# Side-chain changes in a minibinder against an Acinetobacter CdiI domain protein

The site on this target, a CdiI immunity protein domain-containing protein from Acinetobacter, posed a mixed chemical problem. Its helices placed aromatic and aliphatic side chains, which favor burial, beside glutamates and backbone groups, which are costly to separate from water.

Target sequence: MTVLSVGDNEEVIHFFMGVSSHFESVFKNSKLDVNSLINSYYSKFTNERFVGIYGLAPENQELWEHWGYFEVALRVYYYEVLNHTPDKLAYIKWLNNFIEEYRTRQI

Starting sequence of the 72-residue binder: MDYAAIDASQLTDAELIEFMGQLIPLIEEAKAEIAATGSEAAFRRRAAYKRDLHRFQSELWFRKLGMVPARQ

Predicted starting complex, target first:
Amino acid sequence: MTVLSVGDNEEVIHFFMGVSSHFESVFKNSKLDVNSLINSYYSKFTNERFVGIYGLAPENQELWEHWGYFEVALRVYYYEVLNHTPDKLAYIKWLNNFIEEYRTRQI
Amino acid sequence: MDYAAIDASQLTDAELIEFMGQLIPLIEEAKAEIAATGSEAAFRRRAAYKRDLHRFQSELWFRKLGMVPARQ
Repeated sequence: MTVLSVGDNEEVIHFFMGVSSHFESVFKNSKLDVNSLINSYYSKFTNERFVGIYGLAPENQELWEHWGYFEVALRVYYYEVLNHTPDKLAYIKWLNNFIEEYRTRQI
Repeated sequence: MDYAAIDASQLTDAELIEFMGQLIPLIEEAKAEIAATGSEAAFRRRAAYKRDLHRFQSELWFRKLGMVPARQ
């Protein structure tokens, strides 16, 4: 099992532990290494050079806690599993469609 | 307000959003108090508010994903 590598701030570590469990609750039986995906997300979106290519600021604890566990889990899926580059409009369109498809599968 | 006493499952989406909006600045105020004074009471208060915020956020997402009933 991959260990979370999201810096040394205990609050951030605990937040991403919550993201990991919420990711698994949404994407059951995926066989994905969730912590590895989270580590990749964290590495990219806290890297000023990477996000700067797309005109974005590095993400931080305040932003993640504002979004919450589910939102960050879905962002990890979109950017690391589906391997998209940062694009806010494309993400929102995907997210809205994902929510609708997920809801109908649970009927 | 005693957010911990509130059963999130009984709230409308609008009420959940309203309470989350109230909690965010309270969490930041408690964080600032901890930084300024090291207050244990402020630390415990911030931790409790964060638990309530996550509880309300989770309820909204469970409803969005169809995992629990909506309340209107």

All structures and effects on binding came from computation, not experiment. Each design changed the best binder so far, called the working design, and its changes were carried forward only where stated.

## I24E+G66Y

Binder I24, in helix 1, grazed target H66, and binder G66, in a loop, grazed target R103. The call on I24E+G66Y was worse predicted binding. No reliable pose emerged, so the effects of the added charge and the bulkier loop residue could not be separated.

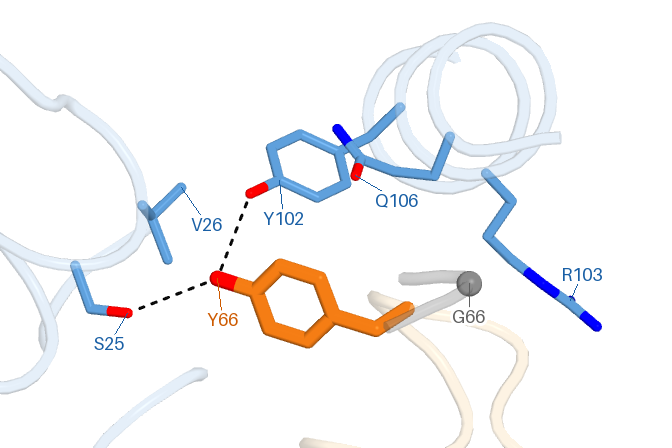
G66Y near target S25, Y102 and R103, with the old residue in gray, the new side chain in orange and target residues in blue. Each close-up shows one of several predicted models, with close polar atoms joined by dashes; some don't hold up in repeat predictions, and the text doesn't count them.

## K50H

Binder K50, in helix 2, formed a salt bridge with target E65. Carrying K50H, the binder was predicted to bind less well than the working design. Its placement was uncertain, but histidine, shorter and mostly neutral, probably could not replace the charge pair.

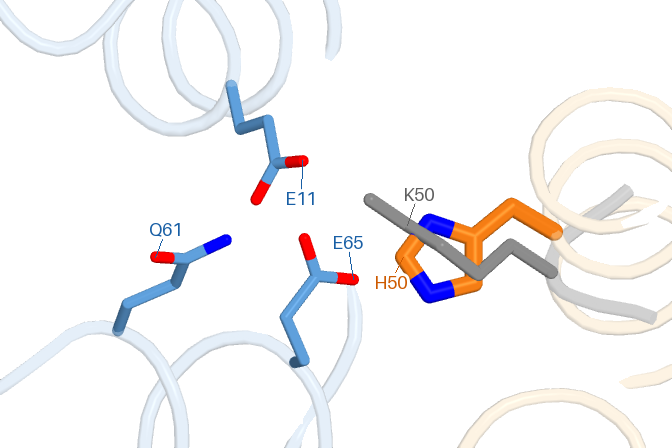
K50H with target E11, Q61 and E65.

## L65Y

Binder L65, late in helix 2, rested against target F70 and Y102. All told, the L65Y variant was predicted to bind far more weakly. The model gave no dependable contacts. A rigid phenol ring may have been too large for the space between the target's aromatics.

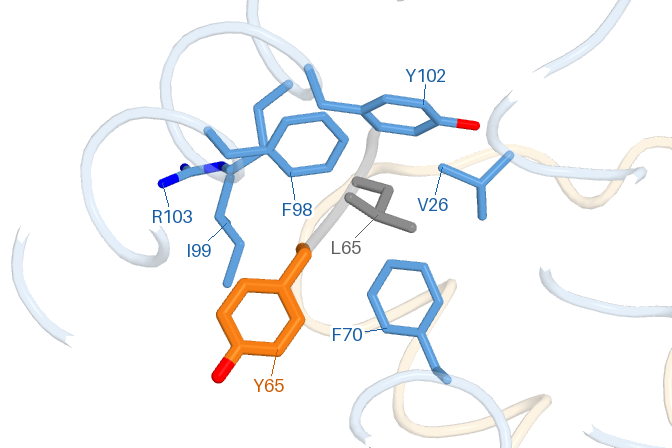
L65Y among target F70, F98, I99 and Y102.

## R46V+K50E

On binder helix 2, R46 made a salt bridge to target E11, and K50 made one to target E65. Applied to the working design, R46V+K50E strongly disfavored modelled binding. The complex could not be placed reliably. Removing both positive charges and setting a carboxylate near the target's glutamates plausibly turned attraction into repulsion.

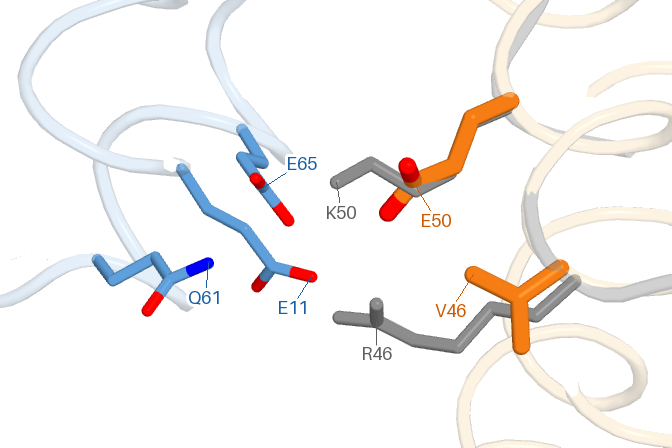
R46V+K50E laid onto the earlier design's pose, with target E11, Q61 and E65.

## F43K+L53W

In binder helix 2, F43 had no steady target contact and L53 only brushed target E65. With F43K+L53W, the complex was expected to form far more readily, and this became the working design.

Binder K43 had no steady partner either, and W53 lightly touched target E65 and H66. Elsewhere, binder Q57 moved its hydrogen bonding from the backbone of target E65 and H66 to that of W67. Binder S58 gained a hydrogen bond to target H22 and contact with F70, while binder E28 no longer sat near the like charge of target E62. The gain may have come from a reseating of the binder, though neither change could be credited alone.

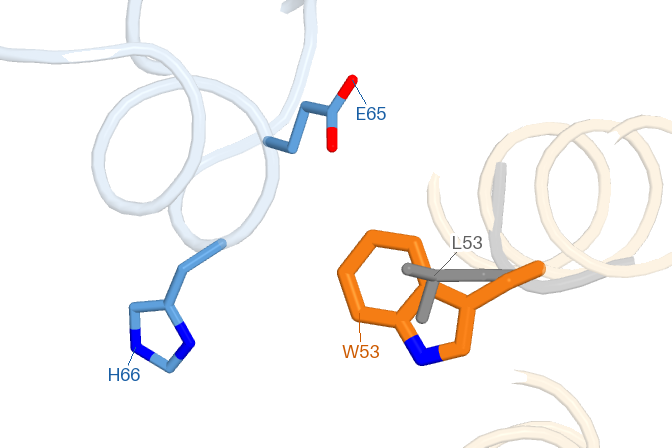
L53W beside target E65 and H66.

## M67Y

Binder M67, in the loop after helix 2, lay against target S25 and Y102. M67Y gave a far worse predicted binder. The tyrosine kept contact with target Y102 and formed hydrogen bonds to it and to the backbone of target S25. These contacts did not explain the loss.

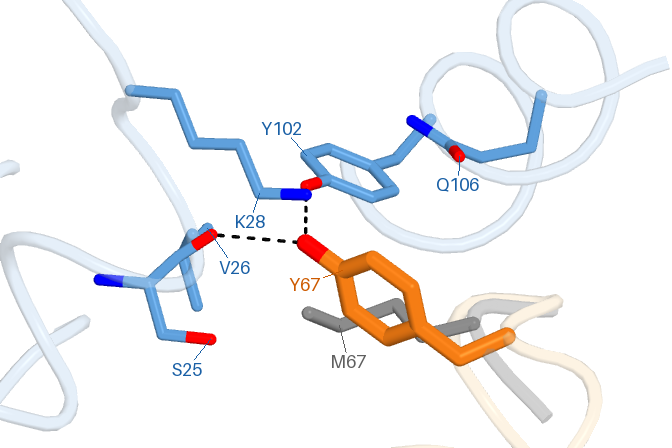
M67Y with target S25, V26 and Y102.

## S58W+F62D

In helix 2, binder S58 hydrogen-bonded to target H22, and both it and binder F62 touched target F70. The computed call on S58W+F62D was far worse binding. No trustworthy pose resulted. Crowding by the indole, a carboxylate beside target F70, or both could have been responsible.

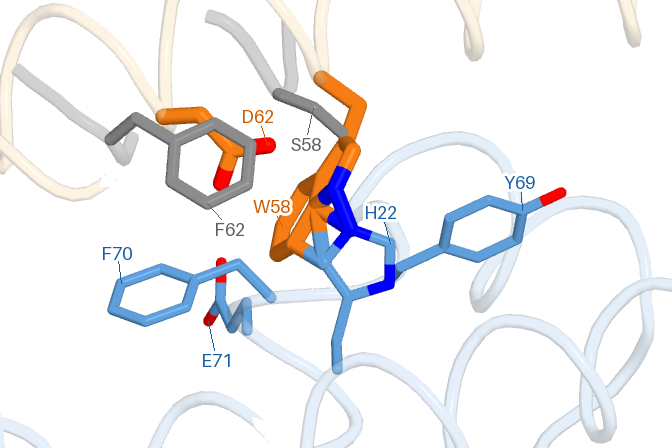
S58W+F62D with target H22, Y69, F70 and E71.

## K64D

Binder K64, in helix 2, leaned on target I99, and its backbone hydrogen-bonded to target R103. Carrying K64D, the binder was greatly impaired in predicted binding relative to the working design. The new contacts were unresolved, but aspartate probably lacked the long aliphatic stem needed to cover target I99.

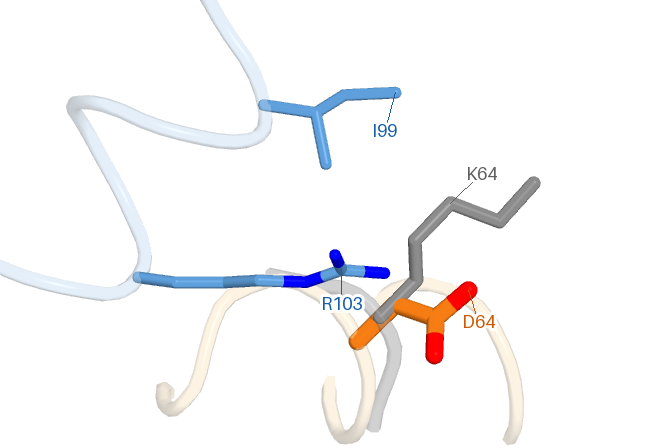
K64D beside target I99 and R103.

## S58V+M67H

Binder S58 met target H22 and F70, while binder M67 met target S25 and Y102. All told, the S58V+M67H variant was computed to bind much more weakly. It had no well-defined pose. Valine could not supply serine's hydrogen bond and histidine was more polar than methionine, so either might have contributed.

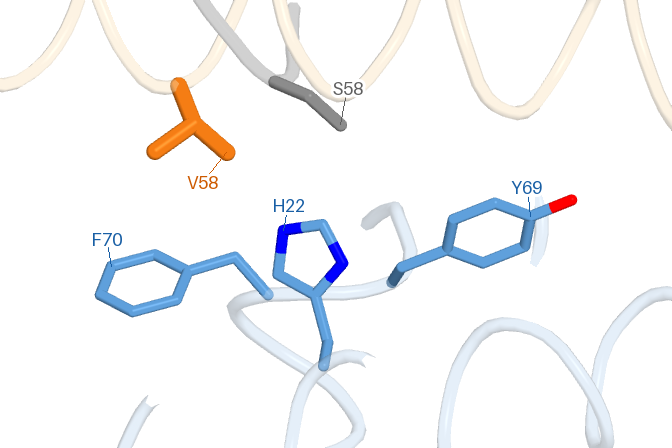
S58V with target H22, Y69 and F70.

## R46G+L65D

Binder R46 had no steady partner in this working design, whereas L65 nestled among target F70, I99 and Y102. Applied here, R46G+L65D heavily disfavored predicted binding. The geometry was uncertain. Charge in a hydrophobic patch was a likely cost, although glycine may also have loosened helix 2.

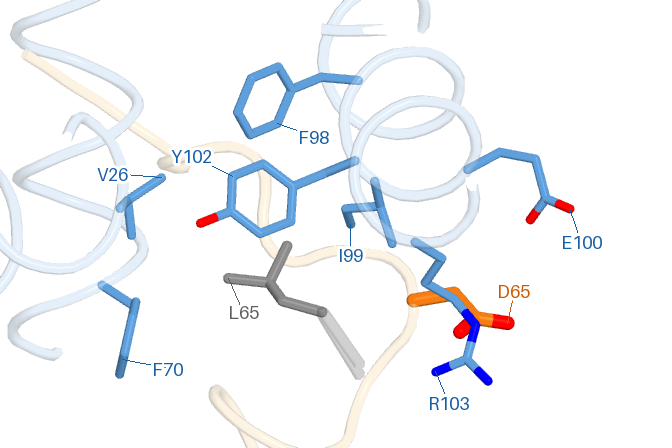
L65D laid onto the earlier design's pose, near target F70, I99 and Y102.

## S58H

This design changed only binder S58, the residue bonded to target H22 and touching F70. After S58H, the complex was expected to form much less readily. No convincing arrangement was found, and a ring may have been too bulky for this space.

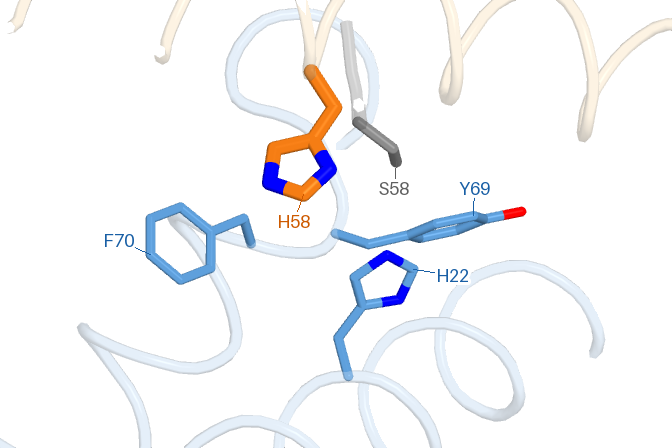
S58H beside target H22, Y69 and F70.

## K50N+L65D

Binder K50 bridged target E11 and E65, and binder L65 contacted target F70, I99 and Y102. K50N+L65D made a much worse binder in the prediction. The pose was unreliable. The pair probably disrupted both charge pairing and hydrophobic packing, in unknown proportions.

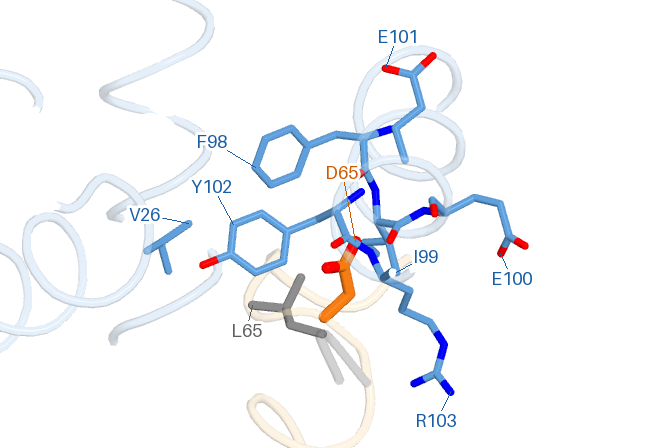
L65D overlaid on the earlier design's pose, with target F98, I99 and Y102.

## Q57A+L65D

Binder Q57, in helix 2, hydrogen-bonded to the backbone of target W67, while binder L65 sat against target F70, I99 and Y102. The call on Q57A+L65D was far worse modelled binding. No contacts could be assigned with confidence. Alanine lacked the bonding amide and aspartate likely resisted burial, but neither change was isolated.

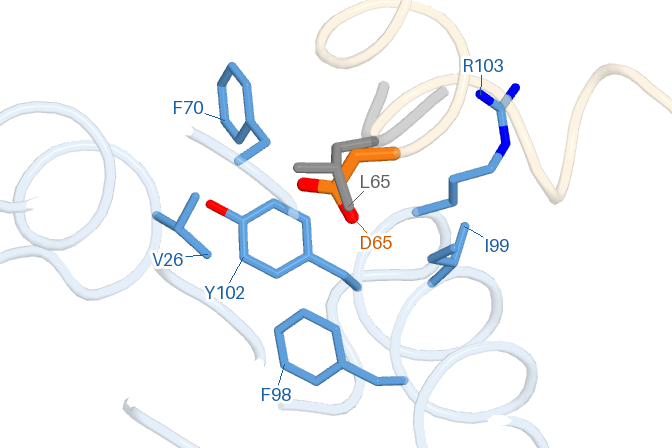
L65D placed on the earlier design's pose, among target V26, F70, I99 and Y102.

## W61F

Binder W61, in helix 2, spread across target F70, E71, L74 and I99. Carrying W61F, the binder was predicted to fall far below the working design in binding. Its position on the target was unclear. The smaller ring presumably could not cover the surface that the indole had.

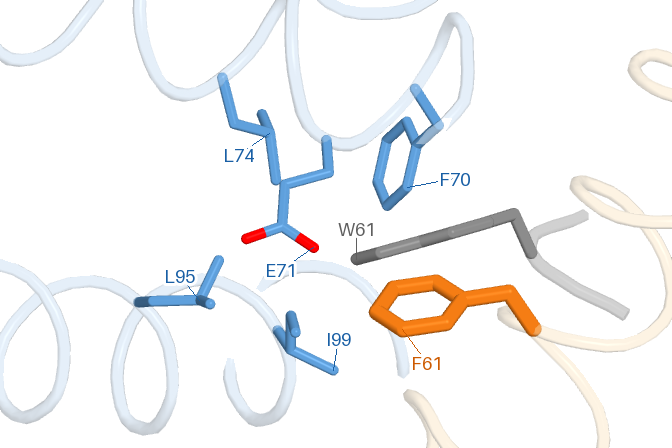
W61F with target F70, E71, L74, L95 and I99.

## H54M+S58D

In helix 2, binder H54 lay against target E65 and Y69, and binder S58 engaged target H22 and F70. All told, the H54M+S58D variant was predicted to bind more strongly, and it became the working design.

Binder M54 touched target F15 and E65. Binder D58 kept the hydrogen bond to target H22 and fitted against both H22 and F70, suggesting that a compact acceptor suited this spot. Binder K31 gained a salt bridge to target E62, and binder Q57 a hydrogen bond to the target H66 backbone. Binder K50 traded its salt bridges for packing against target E65. This comparison did not separate the two changes.

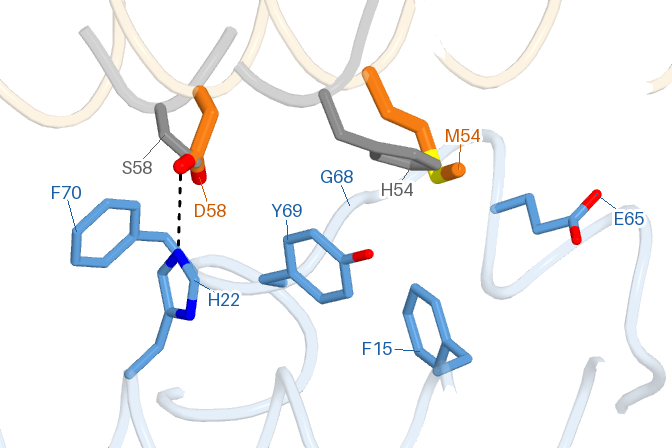
H54M+S58D with target F15, H22, E65, Y69 and F70.

## Q57D

Binder Q57 hydrogen-bonded to the backbone of target H66. Applied to the working design, Q57D sharply disfavored computed binding. Binder D57 held no steady contact, and binder M67 lost its contact with target F70. Aspartate was probably too short, and could not donate a hydrogen bond to a backbone carbonyl.

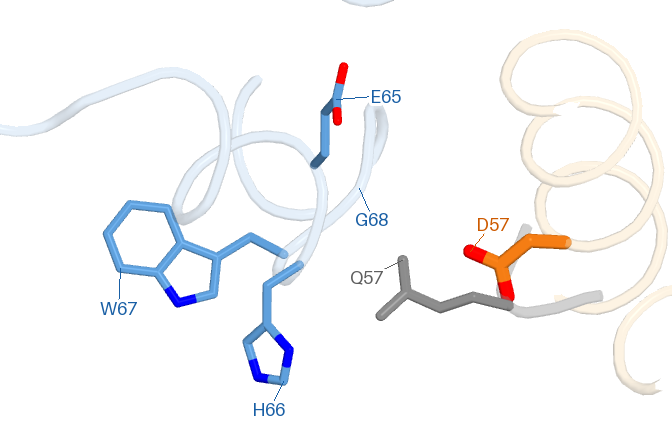
Q57D beside target E65, H66, W67 and G68.

## F62K

Binder F62 rested on target F70. With F62K, the complex was expected to form more readily, and the change was kept. Binder K62 still lay against target F70, and binder Q57 gained a hydrogen bond to the target G68 backbone. Lysine's methylenes apparently supplied enough packing, while its charged tip may have suited the solvent or the acidic target surface.

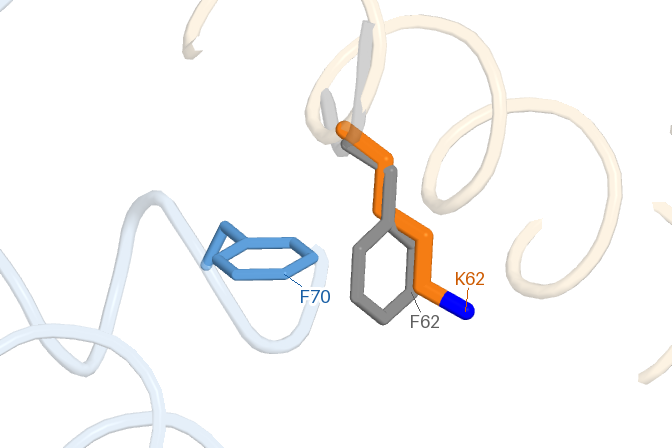
F62K against target F70.

## M54H

In the working design, binder M54 touched target F15, E65 and Y69. M54H, a return to the starting residue, gave a better predicted binder and was kept.

Binder H54 packed against target E65 and Y69 and hydrogen-bonded to the E65 backbone. Binder K50 exchanged its packing contact for salt bridges with target E11 and E65. A salt bridge from binder R46 to target E65 was lost, as was the bond from binder Q57 to target G68. Histidine's ability to both pack and hydrogen-bond probably helped. This also suggested that S58D had driven the earlier paired gain, although the background differed.

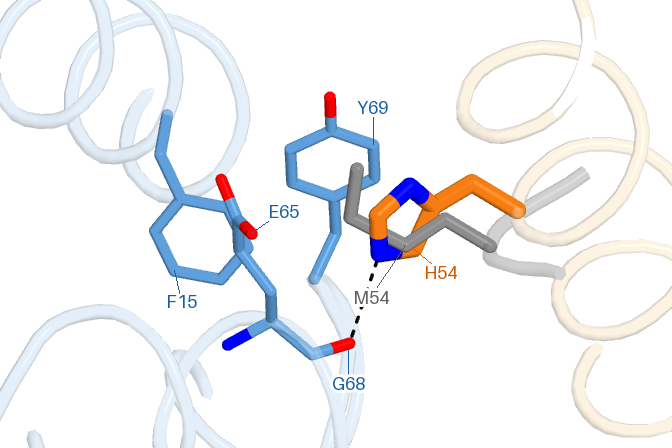
M54H with target F15, E65, G68 and Y69.

## F43K+L53W+S58D+F62K

The best design overall carried these four changes. It was predicted to bind far better than the start, with a confidently modelled interface.

Final sequence: MDYAAIDASQLTDAELIEFMGQLIPLIEEAKAEIAATGSEAAKRRRAAYKRDWHRFQDELWKRKLGMVPARQ

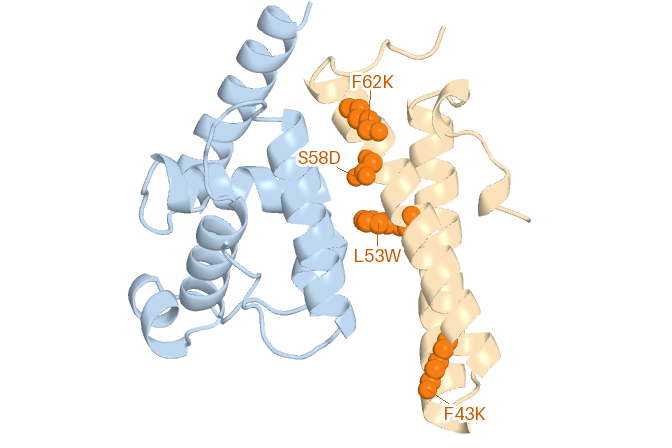
The whole final complex, with the target pale blue, the binder pale orange and side chains that differ from the start as orange spheres.

The predictions favored an interface carried by binder helix 2. Its hydrophobic part needed the broad indole of W61 over target F70, L74, L95 and I99, and the aliphatic L65 among target F70, I99 and Y102. The flexible chains of binder K64 and loop residue M67 flanked these, and lysine outperformed phenylalanine at binder position 62.

In the polar part, the predictions favored a positive binder K50 between target E11 and E65, binder H54 and Q57 hydrogen-bonding to the target backbone, and a compact acceptor such as binder D58 facing target H22. Binder W53, against target H66, was supported only together with K43.

They disfavored aspartate at binder positions 57 and 64, histidine at 50 and 58, a smaller ring at 61, and tyrosine at 65 and 67. Acids at binder positions 50 and 65 also appeared worth avoiding, although they were tested only alongside other changes.